# Nanobody mutations against a Hymenobacter DUF2019 domain

The site on this DUF2019 domain-containing protein from Hymenobacter poses a problem of mixed chemistry. Its helices and loops set nonpolar side chains beside charged and polar ones, so a binder must cover greasy surface without stranding groups that need hydrogen bonds.

Target sequence: MTSIALLVHQYHAAASQHRQATERGDASTANQKHAQLMRAYRTLKRQGEAAVAQLVPLLDNHDPAVASWAATHLLPSHEQQARAALQRISQLSGVVALGATMVLQEWVNGRLRID

Starting nanobody (VHH): QVQLQESGGGLVQAGGSLRLSCAASGRTDENSAQGWFRQAPGKEREFVAAVNLTTGRIYNADSVKGRFTISRDNAKNTVSLQMNSLKPEDTAVYYCAALKYEIFGGVIKWYWGQGTQVTVSS

A model of the two together, with the target as the first chain:
Amino acid sequence: MTSIALLVHQYHAAASQHRQATERGDASTANQKHAQLMRAYRTLKRQGEAAVAQLVPLLDNHDPAVASWAATHLLPSHEQQARAALQRISQLSGVVALGATMVLQEWVNGRLRID
Amino acid sequence: QVQLQESGGGLVQAGGSLRLSCAASGRTDENSAQGWFRQAPGKEREFVAAVNLTTGRIYNADSVKGRFTISRDNAKNTVSLQMNSLKPEDTAVYYCAALKYEIFGGVIKWYWGQGTQVTVSS
Repeated sequence: MTSIALLVHQYHAAASQHRQATERGDASTANQKHAQLMRAYRTLKRQGEAAVAQLVPLLDNHDPAVASWAATHLLPSHEQQARAALQRISQLSGVVALGATMVLQEWVNGRLRID
Repeated sequence: QVQLQESGGGLVQAGGSLRLSCAASGRTDENSAQGWFRQAPGKEREFVAAVNLTTGRIYNADSVKGRFTISRDNAKNTVSLQMNSLKPEDTAVYYCAALKYEIFGGVIKWYWGQGTQVTVSS
């Protein structure tokens, strides 16, 4: 039985490593870490809404990439909190702010699909 | 298949300015941003600046904020980087980059130019 705590840890680590690869332009590594992140998210989702809700504390993570990923995955179930986190992150500088802006843009326009 | 071509690199003295340009050809309608990375000798490639092609919002790395200005020329399908108050630590190969943000889970795909050398002497 994979614990929710282990899944959240794996999610956190993959999100952080995805940011690092993205900031250096390493698409291969970034895609590998994205796949690890999505595996953790989908496993939480299969365990139910209570498991996905364990990502809510990550909205306040000091690493804005971790917060931005958590906000993205929480948009369908925790929209107000997720949008607020993405708004804060979008005001920062760098690639993470660009990413948060694009997620909000796609969500507002109804084009973002989270699966 | 986006193709990116940089121009405008060269040698400049500290305190000076350079303007880099990047022309995109074969671009898709789905490019989400265009910008610049750089790689100094012995260092990892790092983000410099980008513009969101839909909203026009500009993003800068902290190390260049206030000194570099990215801008877009819609008529020529180019993005330019005005680099002012150049320092020796700005010496690097500058790569134009185009960013495609895939909506399924946020996959980012980078397209790279060949690079243009910028050398800042003291």

Numbering is sequential along each chain, not by an antibody scheme. All structures and outcomes come from computation, not from an assay. Each trial mutates the reference, the best design so far.

## Trial 1: I58A

In silico, I58A should raise affinity for the target. This CDR2 position makes no steady target contact as either isoleucine or alanine, so the contacts do not explain the gain. Ala58 joins the reference.

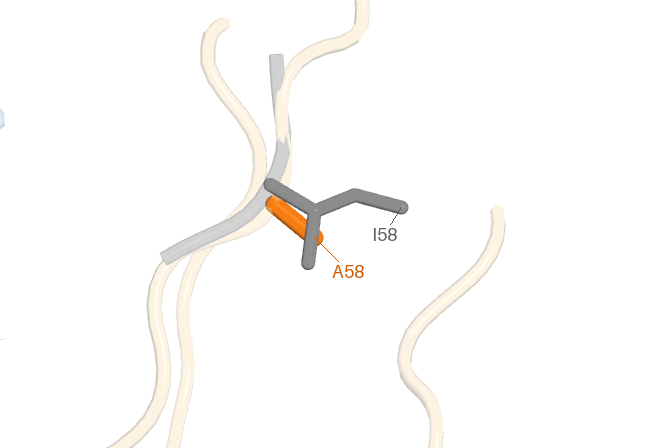
Close-up of I58A, with no target residue near enough to draw; close-ups show old side chains in gray, new ones in orange and target residues in blue. Each close-up shows one of several predicted models, with close polar atoms joined by dashes; the text counts only contacts that most of the models share.

## Trial 2: V107D

The predicted effect of V107D on binding is unfavorable. In CDR3, Val107 grazes target Asn31 and His34. Aspartate packs against His34, but binder Phe37 loses contact with target Arg24. Partly burying a carboxylate with no hydrogen bond to the target may be the cost. Valine stays.

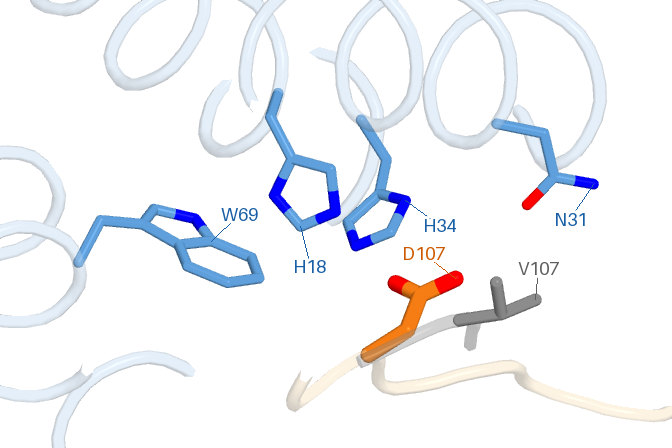
V107D with target His18, Asn31, His34 and Trp69.

## Trial 3: N31R, Y59L and G105F

Under N31R, Y59L and G105F, predicted binding is far worse. In the reference, the binder's Asn31 (CDR1) lies against target Met102 and Glu106. Tyr59 (CDR2) covers target Ala97 and Leu98 and hydrogen-bonds to Thr101, while the Gly105 backbone (CDR3) bonds to target His34. The variant cannot be placed reliably on the target, and no single mutation can be blamed. All three are dropped.

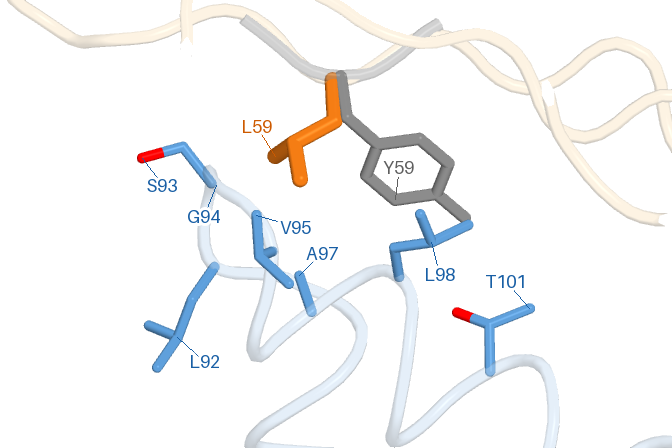
Y59L, laid onto the earlier design's pose, with target residues including Ala97, Leu98 and Thr101.

## Trial 4: F104S, G106A and W110F

Applied together, F104S, G106A and W110F yield a binder predicted to be tighter. All lie in CDR3. Phe104 rests on target Arg113 and Asp115, whereas serine only brushes Arg113. Ala106 firms up glycine's faint contact with target His34, and Phe110 packs against target Gly25 and Ala27, where tryptophan skims Thr22 and Gly25.

Binder Asn60 gains a backbone hydrogen bond with target Gly94, while binder Asn52 loses its bond to target Gln105. Closer packing may outweigh the losses, though the credit cannot be divided. All three carry forward.

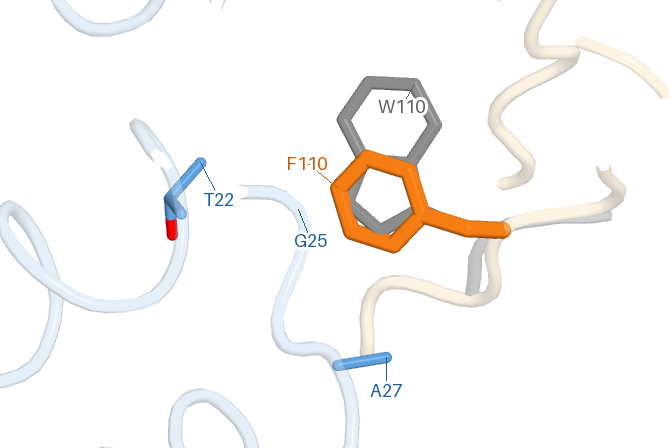
W110F with target Thr22, Gly25 and Ala27.

## Trial 5: I103P

Here I103P is examined, and modelled binding is enhanced by it. In CDR3, Ile103 lightly touches target Glu106 and Arg111, and proline extends this to Leu112 and Arg113. Framework Arg45 gains hydrogen bonds to the backbone of target Arg24 and Gly25. Proline restricts the backbone and may hold the loop in a shape that seats the binder better. It is kept.

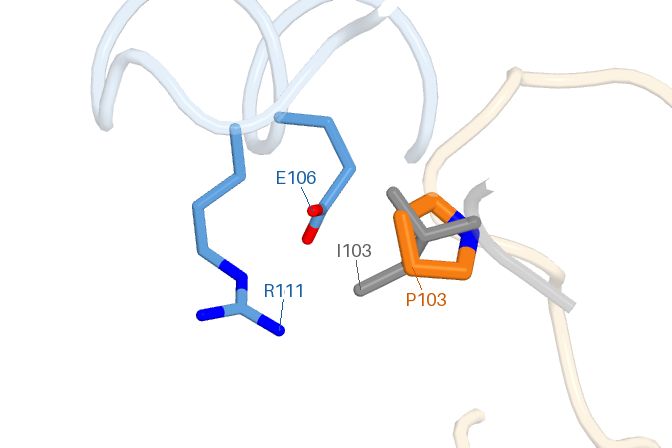
I103P with target Glu106 and Arg111.

## Trial 6: G105S

The G105S variant is expected to bind far more weakly than the reference. Gly105 now sits loosely against target Trp69, Val103 and Leu112. Serine makes a backbone hydrogen bond to target His34, and new contacts form elsewhere, but the Arg45 and Asn60 hydrogen bonds disappear. The loop may need a conformation that glycine adopts most easily. Glycine stays.

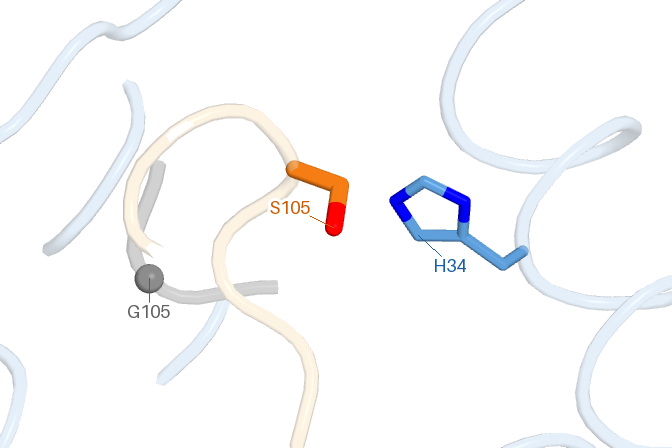
G105S with target His34, the old binder laid onto the new pose.

## Trial 7: G105P

In silico, G105P should sharply lower affinity. Proline trades glycine's light contacts for a marginal one with target His34, which binder Ala106 no longer packs against. A new salt bridge from binder Glu44 to target Arg24 does not compensate. The Arg45 bonds survive, so their loss cannot be the general explanation at this position; a need for backbone freedom fits better. The mutation is dropped.

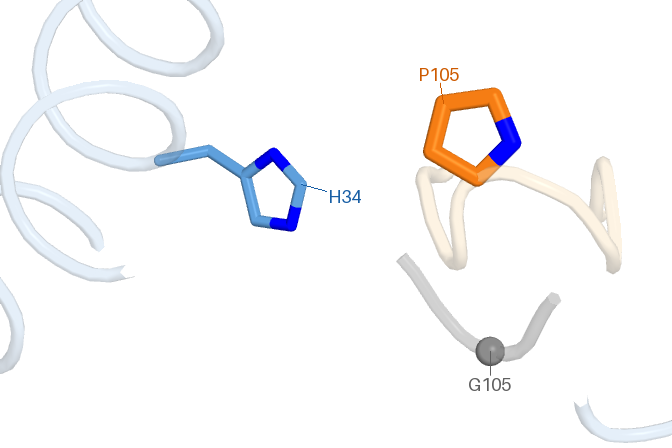
G105P with target His34, the old binder laid onto the new pose.

## Trial 8: S32L

The computed effect of S32L on binding is strongly unfavorable. This CDR1 position packs against target Met102 as either serine or leucine, but the variant loses both Arg45 hydrogen bonds. Although leucine suits methionine chemically, its bulk may nudge the binder out of position. Serine stays.

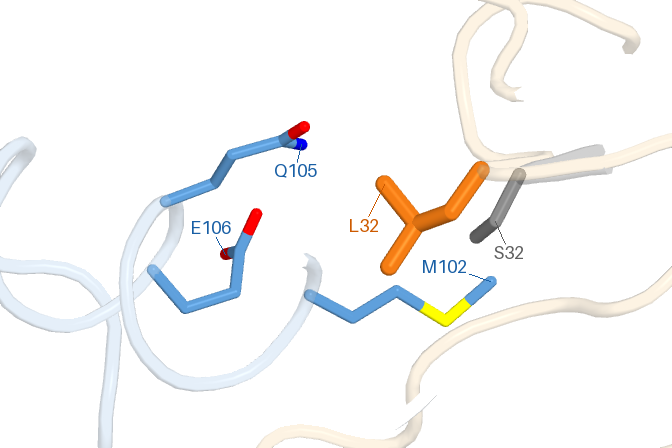
S32L with target Met102, Gln105 and Glu106.

## Trial 9: S32R and R57Y

Under S32R and R57Y, modelled binding is much worse. Arg32 keeps serine's contact with target Met102. In CDR2, Arg57 hydrogen-bonds to target Gln91 and the Ser90 backbone, whereas tyrosine finds no steady partner. The Arg45 bonds vanish too. Crowding at 32, the lost hydrogen bonds at 57, or both could be responsible. Neither mutation is kept.

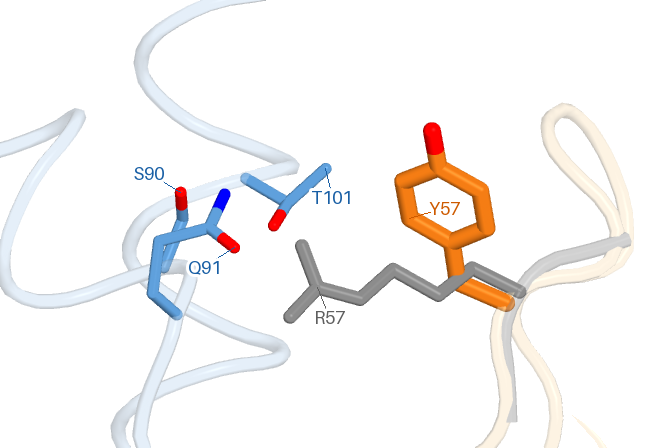
R57Y with target Ser90, Gln91 and Thr101.

## Trial 10: G105M

G105M, applied to this binder, is expected to loosen binding. Like serine, methionine replaces glycine's light contacts with a backbone hydrogen bond to target His34. Neighboring CDR3 residues gain packing, but Ala106 leaves His34 and the Arg45 bonds are lost. The penalty is milder than for the smaller serine, which points toward backbone conformation more than size. Glycine remains.

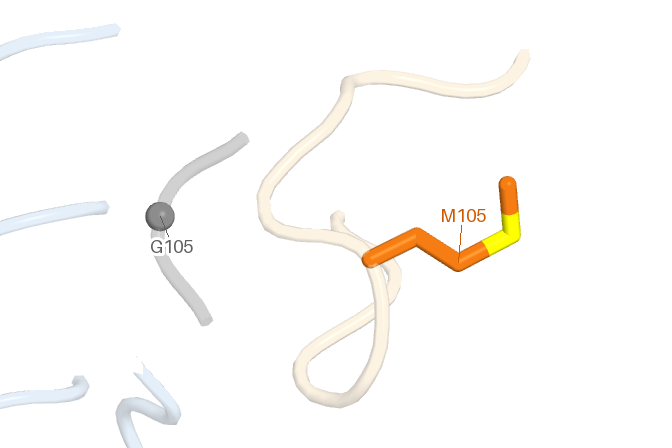
G105M, the old binder laid onto the new pose, with no target residue near enough to draw.

## Trial 11: S32I

Here S32I is examined, and predicted binding is greatly diminished by it. Isoleucine makes less contact with target Met102 than serine does. CDR3 contacts shift, and the Arg45 bonds go, as with leucine and arginine. The position appears to have little room for a larger side chain. Serine stays.

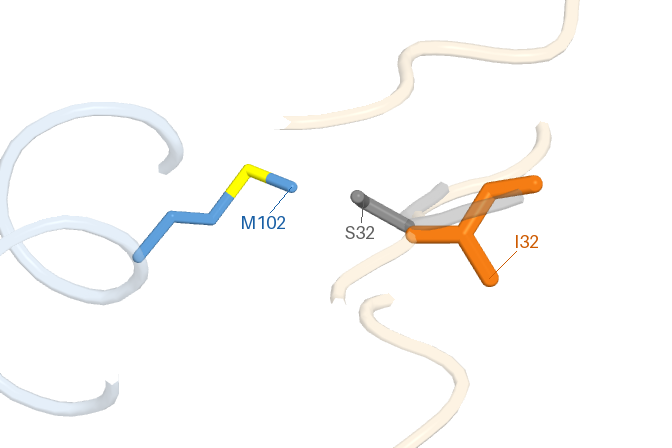
S32I with target Met102.

## Trial 12: A50P

The A50P variant is predicted to show far weaker binding than the reference. In CDR2, Ala50 grazes target Leu98, and proline adds a faint contact with Val95. Binder Asn60 loses its backbone bond with target Gly94. Lacking an amide hydrogen, proline may distort the strand that supports this face. Alanine stays.

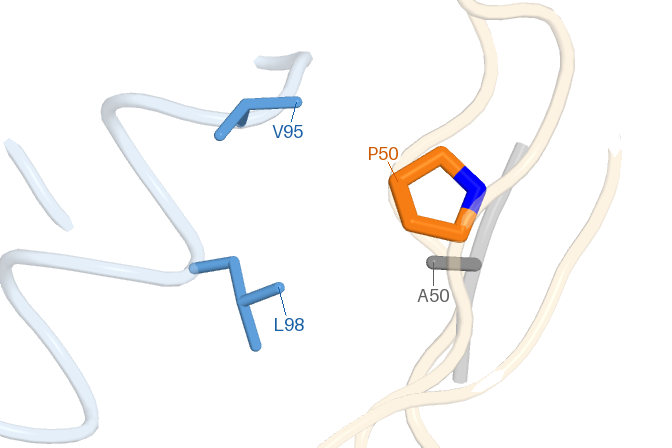
A50P with target Val95 and Leu98.

## Trial 13: L99E

In silico, L99E should lower affinity substantially. Both leucine and glutamate at this CDR3 position only brush target Leu98, but binder Ser32 loses its packing against target Met102. A charge beside this nonpolar patch is probably costly to shield from water. Leucine stays.

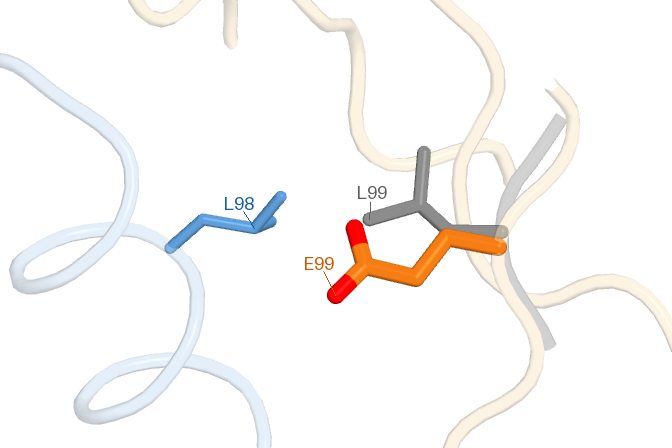
L99E with target Leu98.

## Trial 14: V107Q and I108F

The predicted effect of V107Q with I108F is favorable. Where Val107 makes only glancing contacts, glutamine hydrogen-bonds to target His18 and Asn31 and packs against His34. Neutral and longer than the aspartate tried earlier, it can both donate and accept hydrogen bonds.

Next along CDR3, Ile108 skims target Thr22, Ala27 and Asn31, whereas phenylalanine settles onto the nonpolar patch of Val95, Leu98, Gly99 and Met102. Binder Pro103 gains a backbone bond with target Arg113, while Ala106 and Phe110 each give up some packing. Either mutation could contribute, and both carry forward.

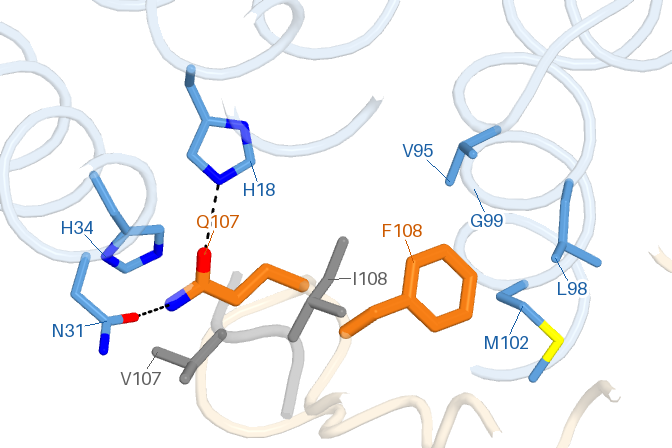
V107Q and I108F with target His18, Asn31, His34, Val95, Leu98, Gly99 and Met102.

## Trial 15: F108N

Under F108N, computed binding is far worse. Asparagine makes a backbone hydrogen bond to target Asn31 but abandons the patch that the ring covers, and binder Gly105 loses a backbone bond to target His34. With Gln107 unchanged, this suggests that nonpolar packing at 108 matters in its own right. Phenylalanine stays.

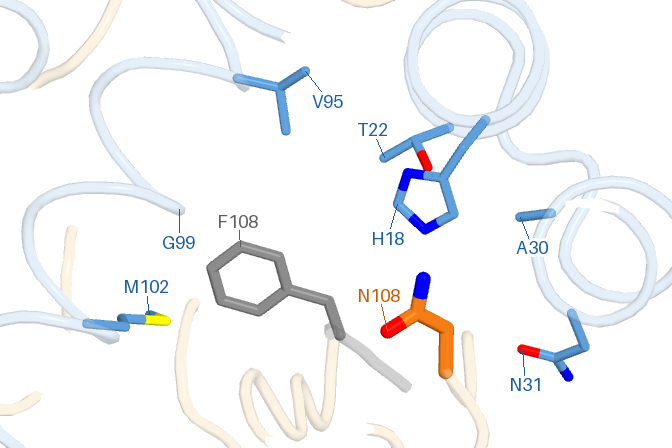
F108N with target residues including Asn31, Val95, Gly99 and Met102.

## Trial 16: Y101F

Y101F, applied to this binder, is predicted to tighten binding. Both rings at this CDR3 position pack against target Met102, Val103 and Glu106, so the contacts alone do not explain the gain. The tyrosine hydroxyl makes no hydrogen bond to the target, and removing it may ease burial. Phe101 is kept.

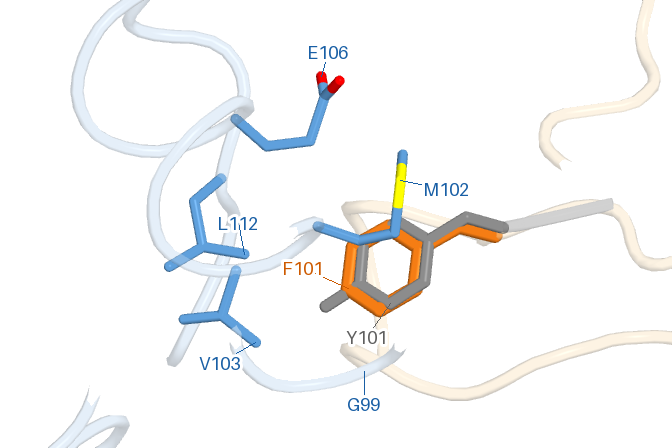
Y101F with target residues including Met102, Val103 and Glu106.

## What the target wants from a binder

The best design carries I58A, Y101F, I103P, F104S, G106A, V107Q, I108F and W110F. It has a confidently modelled interface and is predicted to bind far better than the start.

Final sequence: QVQLQESGGGLVQAGGSLRLSCAASGRTDENSAQGWFRQAPGKEREFVAAVNLTTGRAYNADSVKGRFTISRDNAKNTVSLQMNSLKPEDTAVYYCAALKFEPSGAQFKFYWGQGTQVTVSS

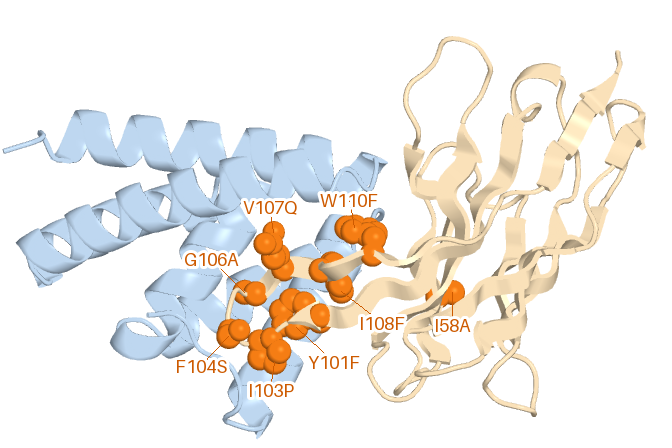
The final complex, with the target in pale blue, the binder in pale orange and side chains that differ from the start as orange spheres.

The predictions favor aromatic cover for the target's nonpolar stretch from Val95 to Val103, supplied by binder Phe108, Phe101 and Tyr59. Around it they favor matched polar groups: binder Gln107 for target His18 and Asn31, and binder Arg57 for the target Ser90 backbone. The framework also carries the interface, with Phe37, Glu44, Arg45 and Phe47 engaging target Glu23 to Gly25, and Asn60 and Asp62 bonding to target Gly94 and Ser93.

Within the binder, the predictions favor proline at 103, glycine at 105 and a small serine at 32. They disfavor acidic residues at 99 and 107, proline at 50, a small polar side chain at 108, bulk at 32 and every tested replacement of Gly105, even those that add contacts.